The target is an ATP-binding protein from Streptomyces.

Target sequence: MRGVPARAAEARNFVHDLLHRTASPVDDLALVDALLVTTELVTNAQRHAGGLTGFTARIVDGYLELAVEDGSEHCPTAPAPRRPGTTGGYGWPLIQRLARTVDIALTATGKTIRVTLPL

Starting minibinder sequence: MDLSDEELVEAFRRALRDEGGNLKEYRLFHARFYRLVPDPAYREELRRIFAEFMETYRAAEAAQ

Modelled complex:
């Protein structure tokens, strides 16, 4: 990826291509989890942190590692109780449900959210 | 806290609506949420949401 993705679809395309290049076939369910988590990480930074300042994806020892950096020191939290008809607030709990690990590191300029997913 | 089945159905609806993608991705999303939501009533709701989405998707594709 030449720069930081402008939209979640660009990040998903990058992750899809990365997983396609692996020596071992990736299970379809693992692929879809990777795409869903990528989408929610990027959307979270866009909606709640004013945009991404970094995005990386790589495969380490059979796990997908995703990292999103933004300029906000505020950590994601579980949403308030849902109201009927709303379409937001489920992204962070979905990441936590699907990811093997989730780590948040504060930086001098914001934060990095790093997740790993089994492949 | 785990998401309830109702909350998972809403997450599926959002995943279809909010993202540009392709037919393969949408089918995979449906299959994944089907496995996450064991209750038959909510599985039927996933199917109805997907069918409605596909009708809109096909209409948009035909008009390009």
């Amino acid at each position: 990826m030449r720069g930081v993705p402008a939209r979640a679809a660009e990040a998903r395309n990058f992750v899809h291509d990365l997983l396609h290049r692996t020596a071992s076939p990736v299970d379809d369910l693992a692929l879809v989890d990777a795409l869903l988590v990528t989408t929610e990480l990027v959307t979270n930074a866009q909606r709640h942190a004013g945009g991404l300042t970094g995005f990386t994806a790589r495969i380490v020892d059979g796990y997908l590692e995703l990292a999103v950096e933004d300029g906000s020191e505020h950590c994601p939290t579980a949403p308030a109780p849902r109201r009927p008809g709303t379409t937001g607030g489920y992204g962070w709990p979905l990441i936590q449900r699907l990811a093997r690990t989730v780590d948040i590191a504060l930086t001098a300029t914001g934060k990095t959210i790093r997740v790993t997913l089994p492949l | 806290m785990d998401l309830s089945d109702e909350e998972l159905v809403e997450a599926f609806r959002r995943a279809l609506r909010d993202e540009g993608g392709n037919l393969k991705e949408y089918r995979l999303f449906h299959a994944r949420f089907y496995r996450l939501v064991p209750d038959p009533a909510y599985r039927e709701e996933l199917r109805r949401i997907f069918a409605e989405f596909m009708e809109t998707y096909r209409a948009a594709e035909a008009a390009q």

All structures and effects on binding described here are computed, and none has been tested by experiment.

Changing Glu19 to Leu in the binder's loop leaves predicted binding about the same. The glutamate forms a salt bridge with target Arg12 and rests against target Thr39, while leucine trades the bridge for contact with target Leu36. Nonpolar packing may offset the lost charge pair. The starting sequence remains the working design.

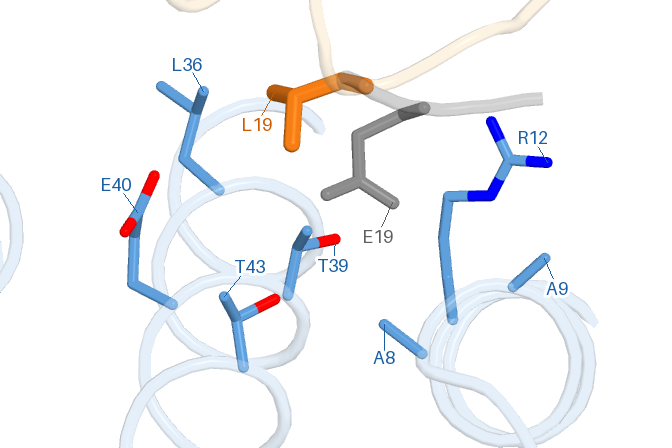
Glu19 to Leu, with the old side chain gray, the new one orange and target residues, including Arg12, Leu36 and Thr39, blue. Each close-up shows one of several predicted models, with close polar atoms joined by dashes; some don't hold up in repeat predictions, and the text doesn't count them.

With Glu19 to Lys, the binder is predicted to bind worse, so glutamate stays. The variant cannot be placed reliably on the target. Since leucine is tolerated, the likely problem is a positive charge beside target Arg12, more than the missing salt bridge.

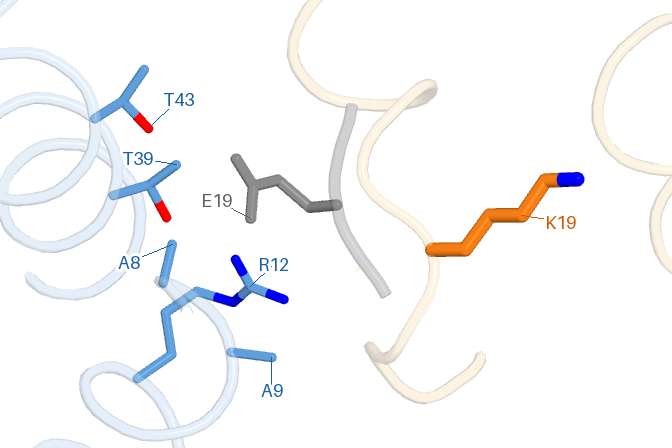
Glu19 to Lys, overlaid on the earlier pose near target Arg12 and Thr39.

Arg32 to Leu, in the binder's second helix, is computed to be unfavorable and is dropped. Arginine lies against target Val32 and pairs with target Asp33, whereas the variant has no dependable pose. Leucine lacks both the reach and the charge that this site appears to use.

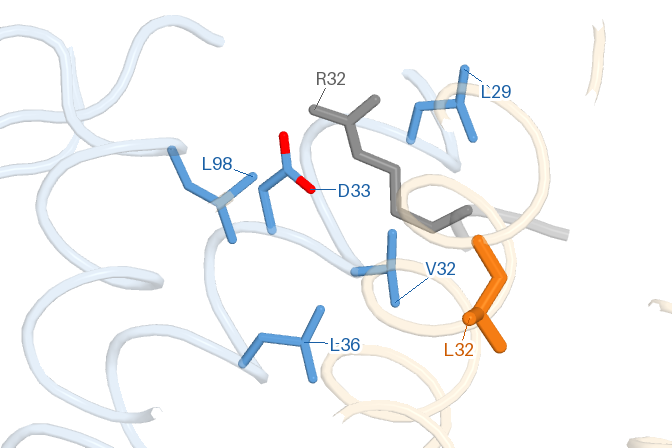
Arg32 to Leu, overlaid on the earlier pose near target Val32 and Asp33.

For Ala11 to Ser, in the binder's first helix, the predicted effect is positive. Alanine only grazes target Tyr90, while serine sits against target Leu94 in a shifted pose. Binder Glu7, Leu8 and Phe29 gain contacts with target Pro93, Leu94 and Leu35, respectively. Binder Glu10 and Arg35 leave target Tyr90 and Leu29, and binder Gly20 loses its backbone hydrogen bond to target Arg12. The benefit may come from this reseating on the target's nonpolar surface. Ser11 enters the working design.

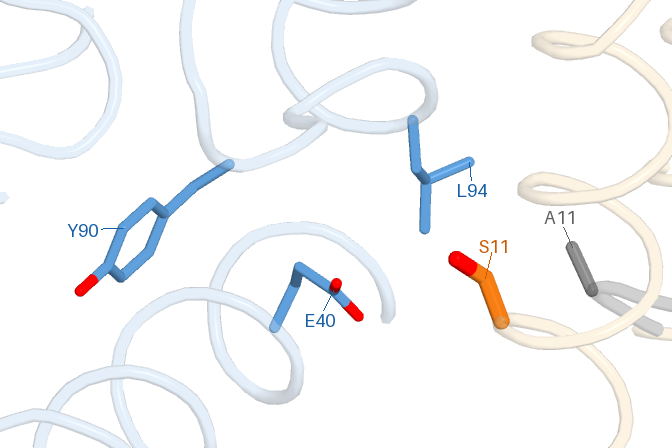
Ala11 to Ser, with target Glu40, Tyr90 and Leu94.

The variant carrying Asp18 to Ser in the loop is expected to be a much stronger binder. In the shifted pose, aspartate touches target Thr39 and holds target Arg12 through a salt bridge and a backbone hydrogen bond. Serine simply hydrogen bonds to that arginine. Meanwhile, binder Ser11 gains a hydrogen bond to target Glu40, and binder Leu36 parts from target Leu98. A small, neutral side chain may let the first helix settle better near the acidic target Glu40, outweighing the lost bridge. Ser18 is carried forward.

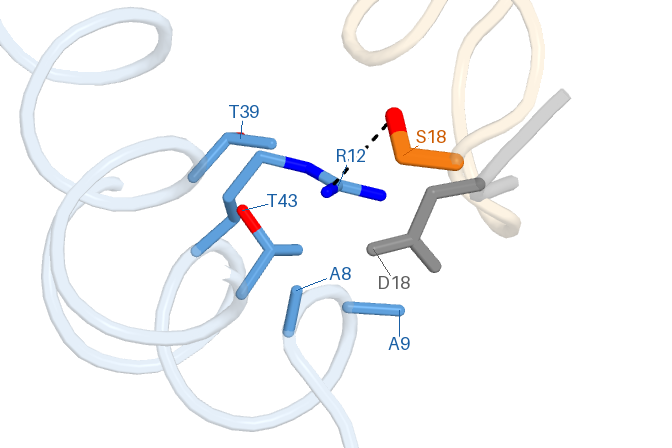
Asp18 to Ser, with target Arg12, Thr39 and Thr43.

Met54 to Glu, in the binder's third helix, has a negative predicted effect and is not kept. Neither residue makes lasting contact with the target, yet binder Ser11 loses its bond to target Glu40 as binder Leu36 returns to target Leu98. Replacing a nonpolar side chain with a charge may disturb the binder's own packing.

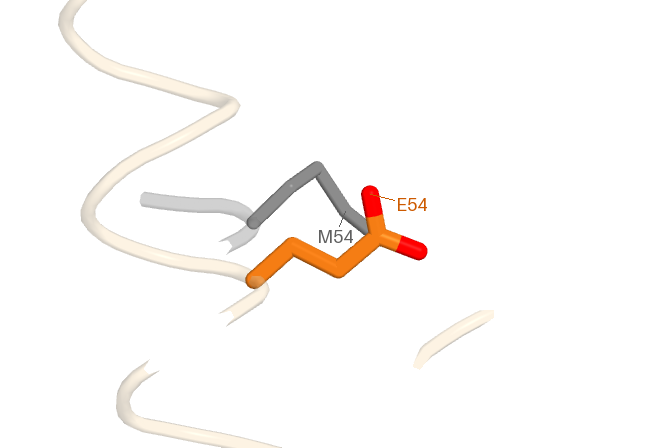
Met54 to Glu, with no target residue close enough to show.

Together, Glu10 to Ala and Phe33 to Leu are computed to be unfavorable, and both are discarded. Binder position 10 has no stable target contact either way. Phe33 spans target Leu36 and Leu94, but leucine reaches only the former. Binder Glu19 also loses a backbone hydrogen bond to target Arg12, among other rearrangements. Poorer coverage of the nonpolar patch is a plausible cause, though neither substitution is tested alone.

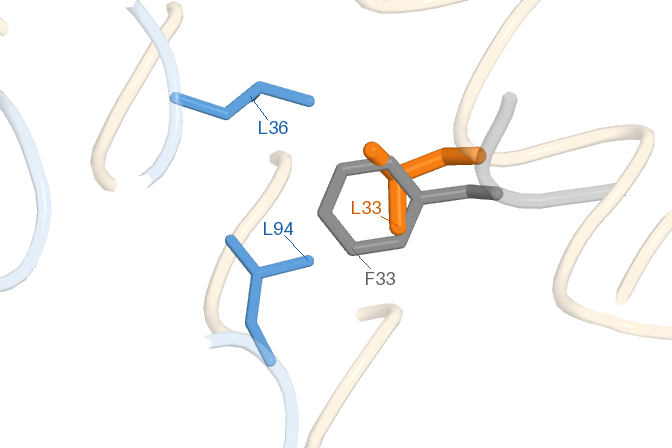
Phe33 to Leu, with target Leu36 and Leu94.

A variant combining Ser11 to Leu with Arg32 to Phe is predicted to bind far worse, and the working design stands. No reliable pose emerges. Leucine cannot reproduce the serine side chain's hydrogen bond to target Glu40. Phenylalanine cannot pair with target Asp33, as arginine does while lying across target Leu29, Val32 and Leu36. Either loss, or poorly fitting bulk, could be responsible.

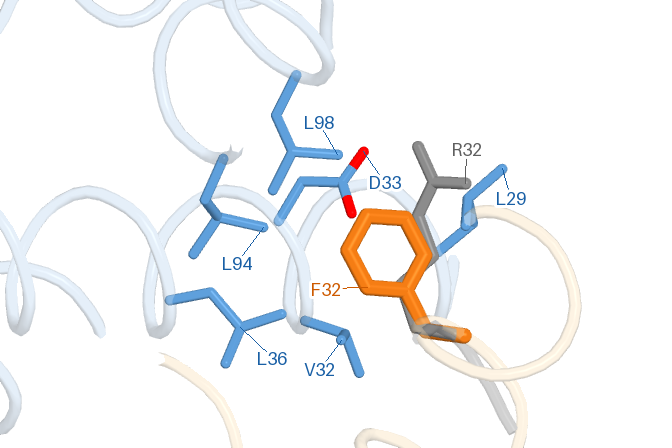
Arg32 to Phe, overlaid on the earlier pose near target Leu29, Val32, Asp33 and Leu36.

The predicted effect of Gly20 to Tyr is strongly negative, so glycine is retained. Glycine scarcely meets target Ala9 and Arg12, whereas tyrosine contacts target Arg7 and Ala9 and hydrogen bonds to Arg7. However, binder Ser11 loses its bond to target Glu40, and binder Phe29 and Arg32 lose contact with target Leu35 and Leu36, respectively. Fitting a large ring into the loop seems to pull both helices out of place.

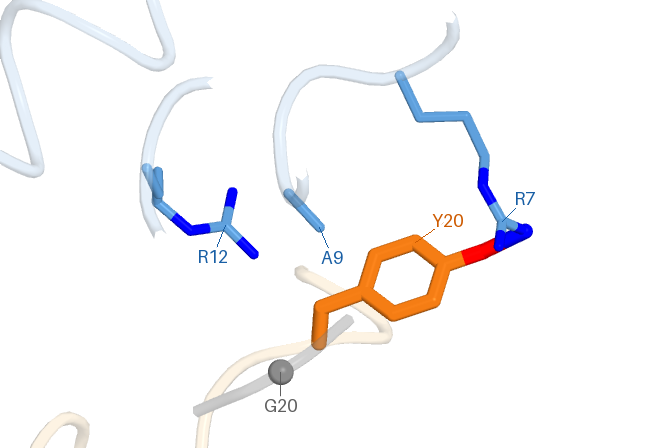
Gly20 to Tyr, with target Arg7, Ala9 and Arg12.

Pairing Asn22 to Asp with Glu25 to Leu is computed to be roughly neutral, and neither is adopted. Binder position 22 has no persistent target partner. At position 25, glutamate leans on target Leu35 and leucine on target Arg12. Binder Leu28 and Phe29 lose contact with target Asp28 and Val32, respectively, with no evident net cost.

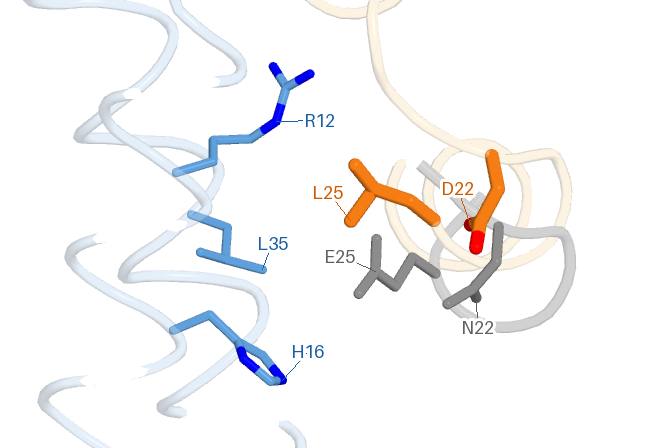
Asn22 to Asp and Glu25 to Leu, with target Arg12, His16 and Leu35.

Arg17 to Lys plus Leu28 to Lys is expected to give a weaker binder and is set aside. Neither residue at binder position 17 steadily engages the target. Leu28 touches target Asp28 and Val32, while lysine keeps only Val32. This points toward position 28, although the pair cannot establish it.

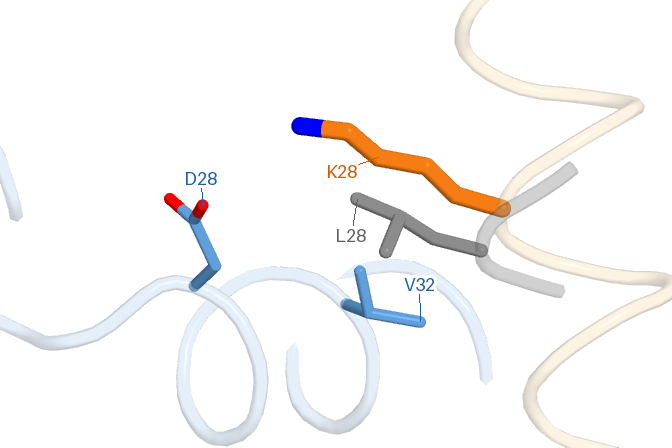
Leu28 to Lys in the paired variant, with target Asp28 and Val32.

On its own, Leu28 to Lys also has a negative predicted effect, so this substitution is enough to incur a penalty. Lysine again loses target Asp28, forming no salt bridge despite the opposite charge, and a new bridge from binder Glu25 to target Arg12 does not compensate. Leucine probably fits better beside target Val32, and it stays.

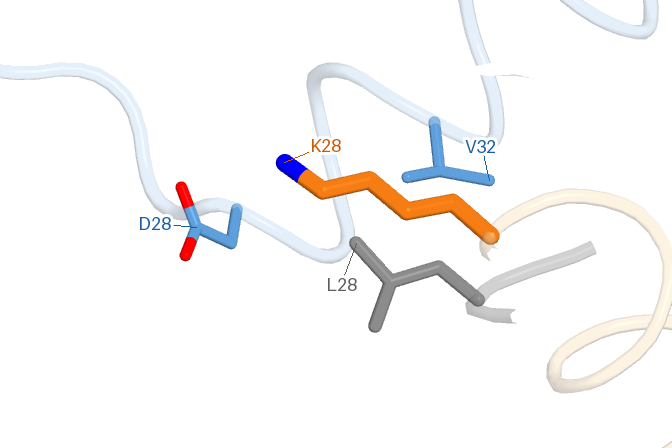
Leu28 to Lys alone, with target Asp28 and Val32.

Leu16 to Phe, in the first helix, is computed to be highly unfavorable and is rejected. Neither side chain has a steady hold on the target. Elsewhere, binder Leu28 loses target Asp28 while other contacts form, which does not explain so large a penalty. The ring may strain the binder's fold.

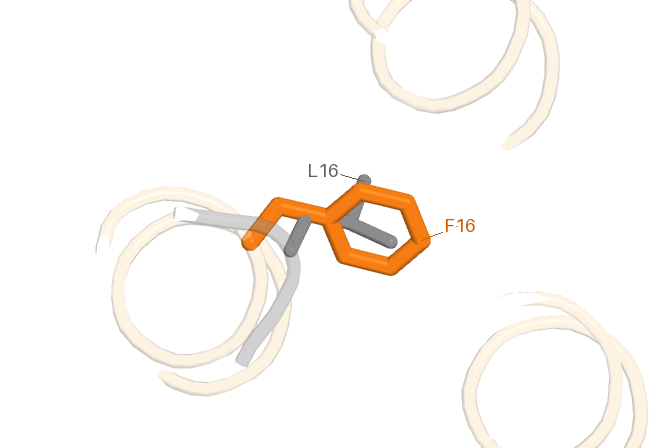
Leu16 to Phe, with no target residue near enough to draw.

Trimming Leu3 to Ala makes essentially no difference to predicted binding. Leucine only brushes target Arg82 in the current pose, so there seems little to lose. Alanine has no lasting target contact, and binder Leu8 picks up target Arg97. The working design keeps Leu3.

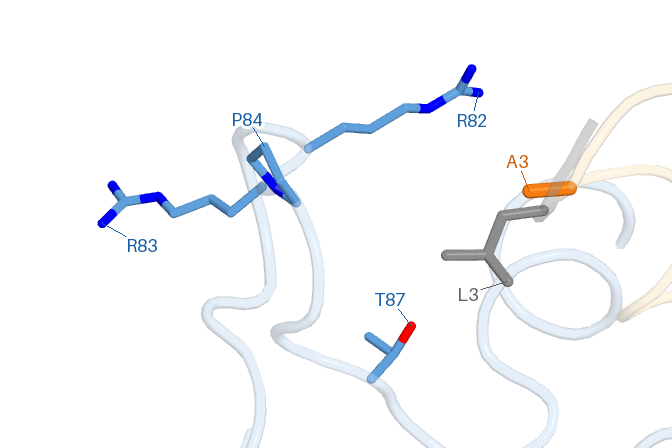
Leu3 to Ala, with target Arg82, Arg83, Pro84 and Thr87.

With Ser4 to Glu and Ile49 to Val, the variant is predicted to bind better. Serine hardly reaches target Pro93, but glutamate rests against it and forms a salt bridge with target Arg97, which binder Leu8 now also touches. Position 49, in the binder's third helix, has no steady target contact before or after. The new charge pair is the likelier explanation, but its contribution is not isolated. Both substitutions join the working design.

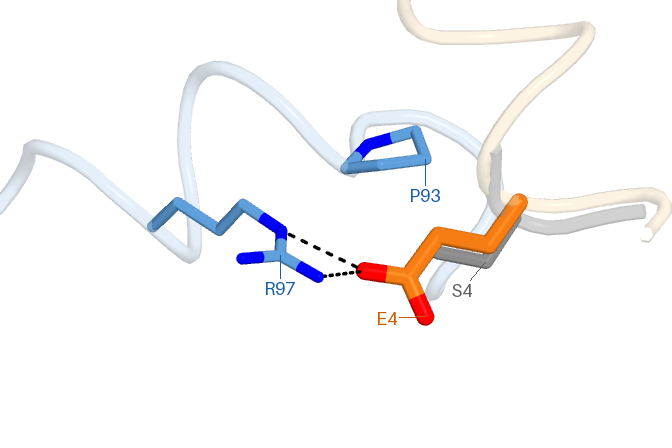
Ser4 to Glu, with target Pro93 and Arg97.

Combining Glu19 to Thr with Leu28 to Lys is expected to produce a much weaker binder, and neither is retained. Glu19 by now forms a salt bridge with target Arg7 and a backbone hydrogen bond with target Arg12, while threonine merely skims Arg12. Both residues at binder position 28 touch target Val32. The lost loop contacts may add to the penalty already seen for Lys28, though threonine is not tested alone.

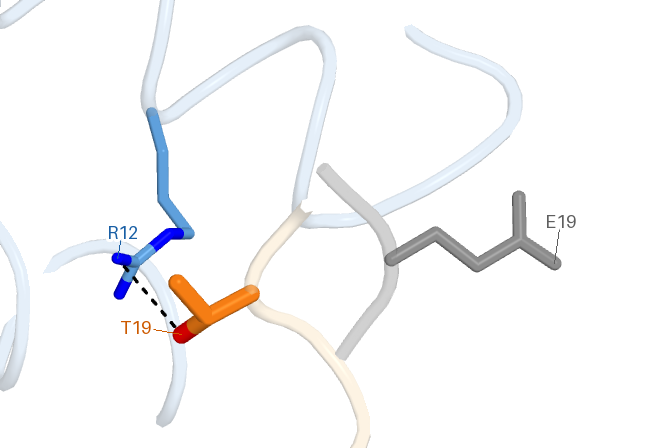
Glu19 to Thr near target Arg12, with the old binder overlaid on the new pose.

Ala41 to Glu, in the binder's third helix, is computed to be unfavorable, so alanine remains. Neither residue consistently touches the target, and the contacts offer no explanation.

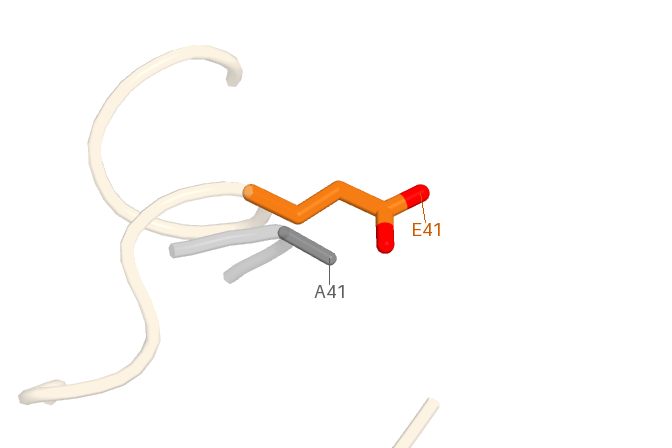
Ala41 to Glu, with no target residue within drawing range.

The best design overall carries Ser4 to Glu, Ala11 to Ser, Asp18 to Ser and Ile49 to Val. It is predicted to bind far better than the start, with a confidently modeled interface.

Final sequence: MDLEDEELVESFRRALRSEGGNLKEYRLFHARFYRLVPDPAYREELRRVFAEFMETYRAAEAAQ

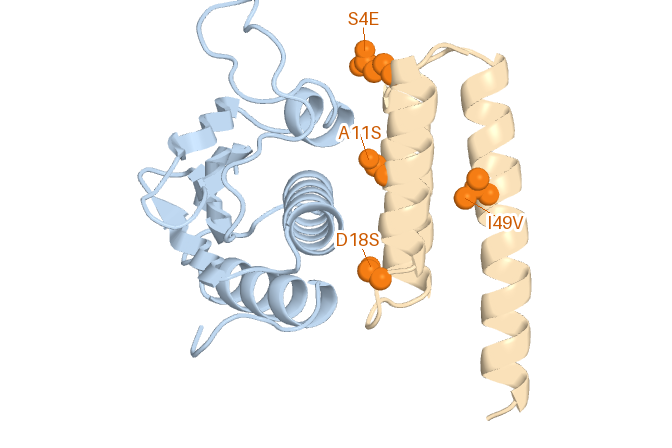
The final complex, with the target pale blue, the binder pale orange and side chains that differ from the start as orange spheres.

Against this target, the predictions favor a binder that covers a nonpolar surface and matches the charges around it. In the second helix, hydrophobic Leu28 and aromatic Phe29 and Phe33 together cover target Val32, Leu35, Leu36 and Leu94, while the long, positive Arg32 adds packing and pairs with target Asp33. In the first helix, nonpolar Leu8 meets target Pro93, Leu94 and Arg97, and small, polar Ser11 and positive Arg14 engage target Glu40. An acid at binder position 4 appears to suit target Arg97. In the loop, the models favor a small, neutral hydrogen-bonding residue at 18 for target Arg12, and glycine at 20. Glutamate at 19 pairs with target Arg7, although leucine is tolerated there in the starting design.

The predictions argue against lysine at binder positions 19 or 28, a nonpolar replacement for Arg32, aromatic bulk at 16 or 20 and, less certainly, a smaller side chain at 33. They also disfavor glutamate at 41 or 54, even though neither position steadily touches the target.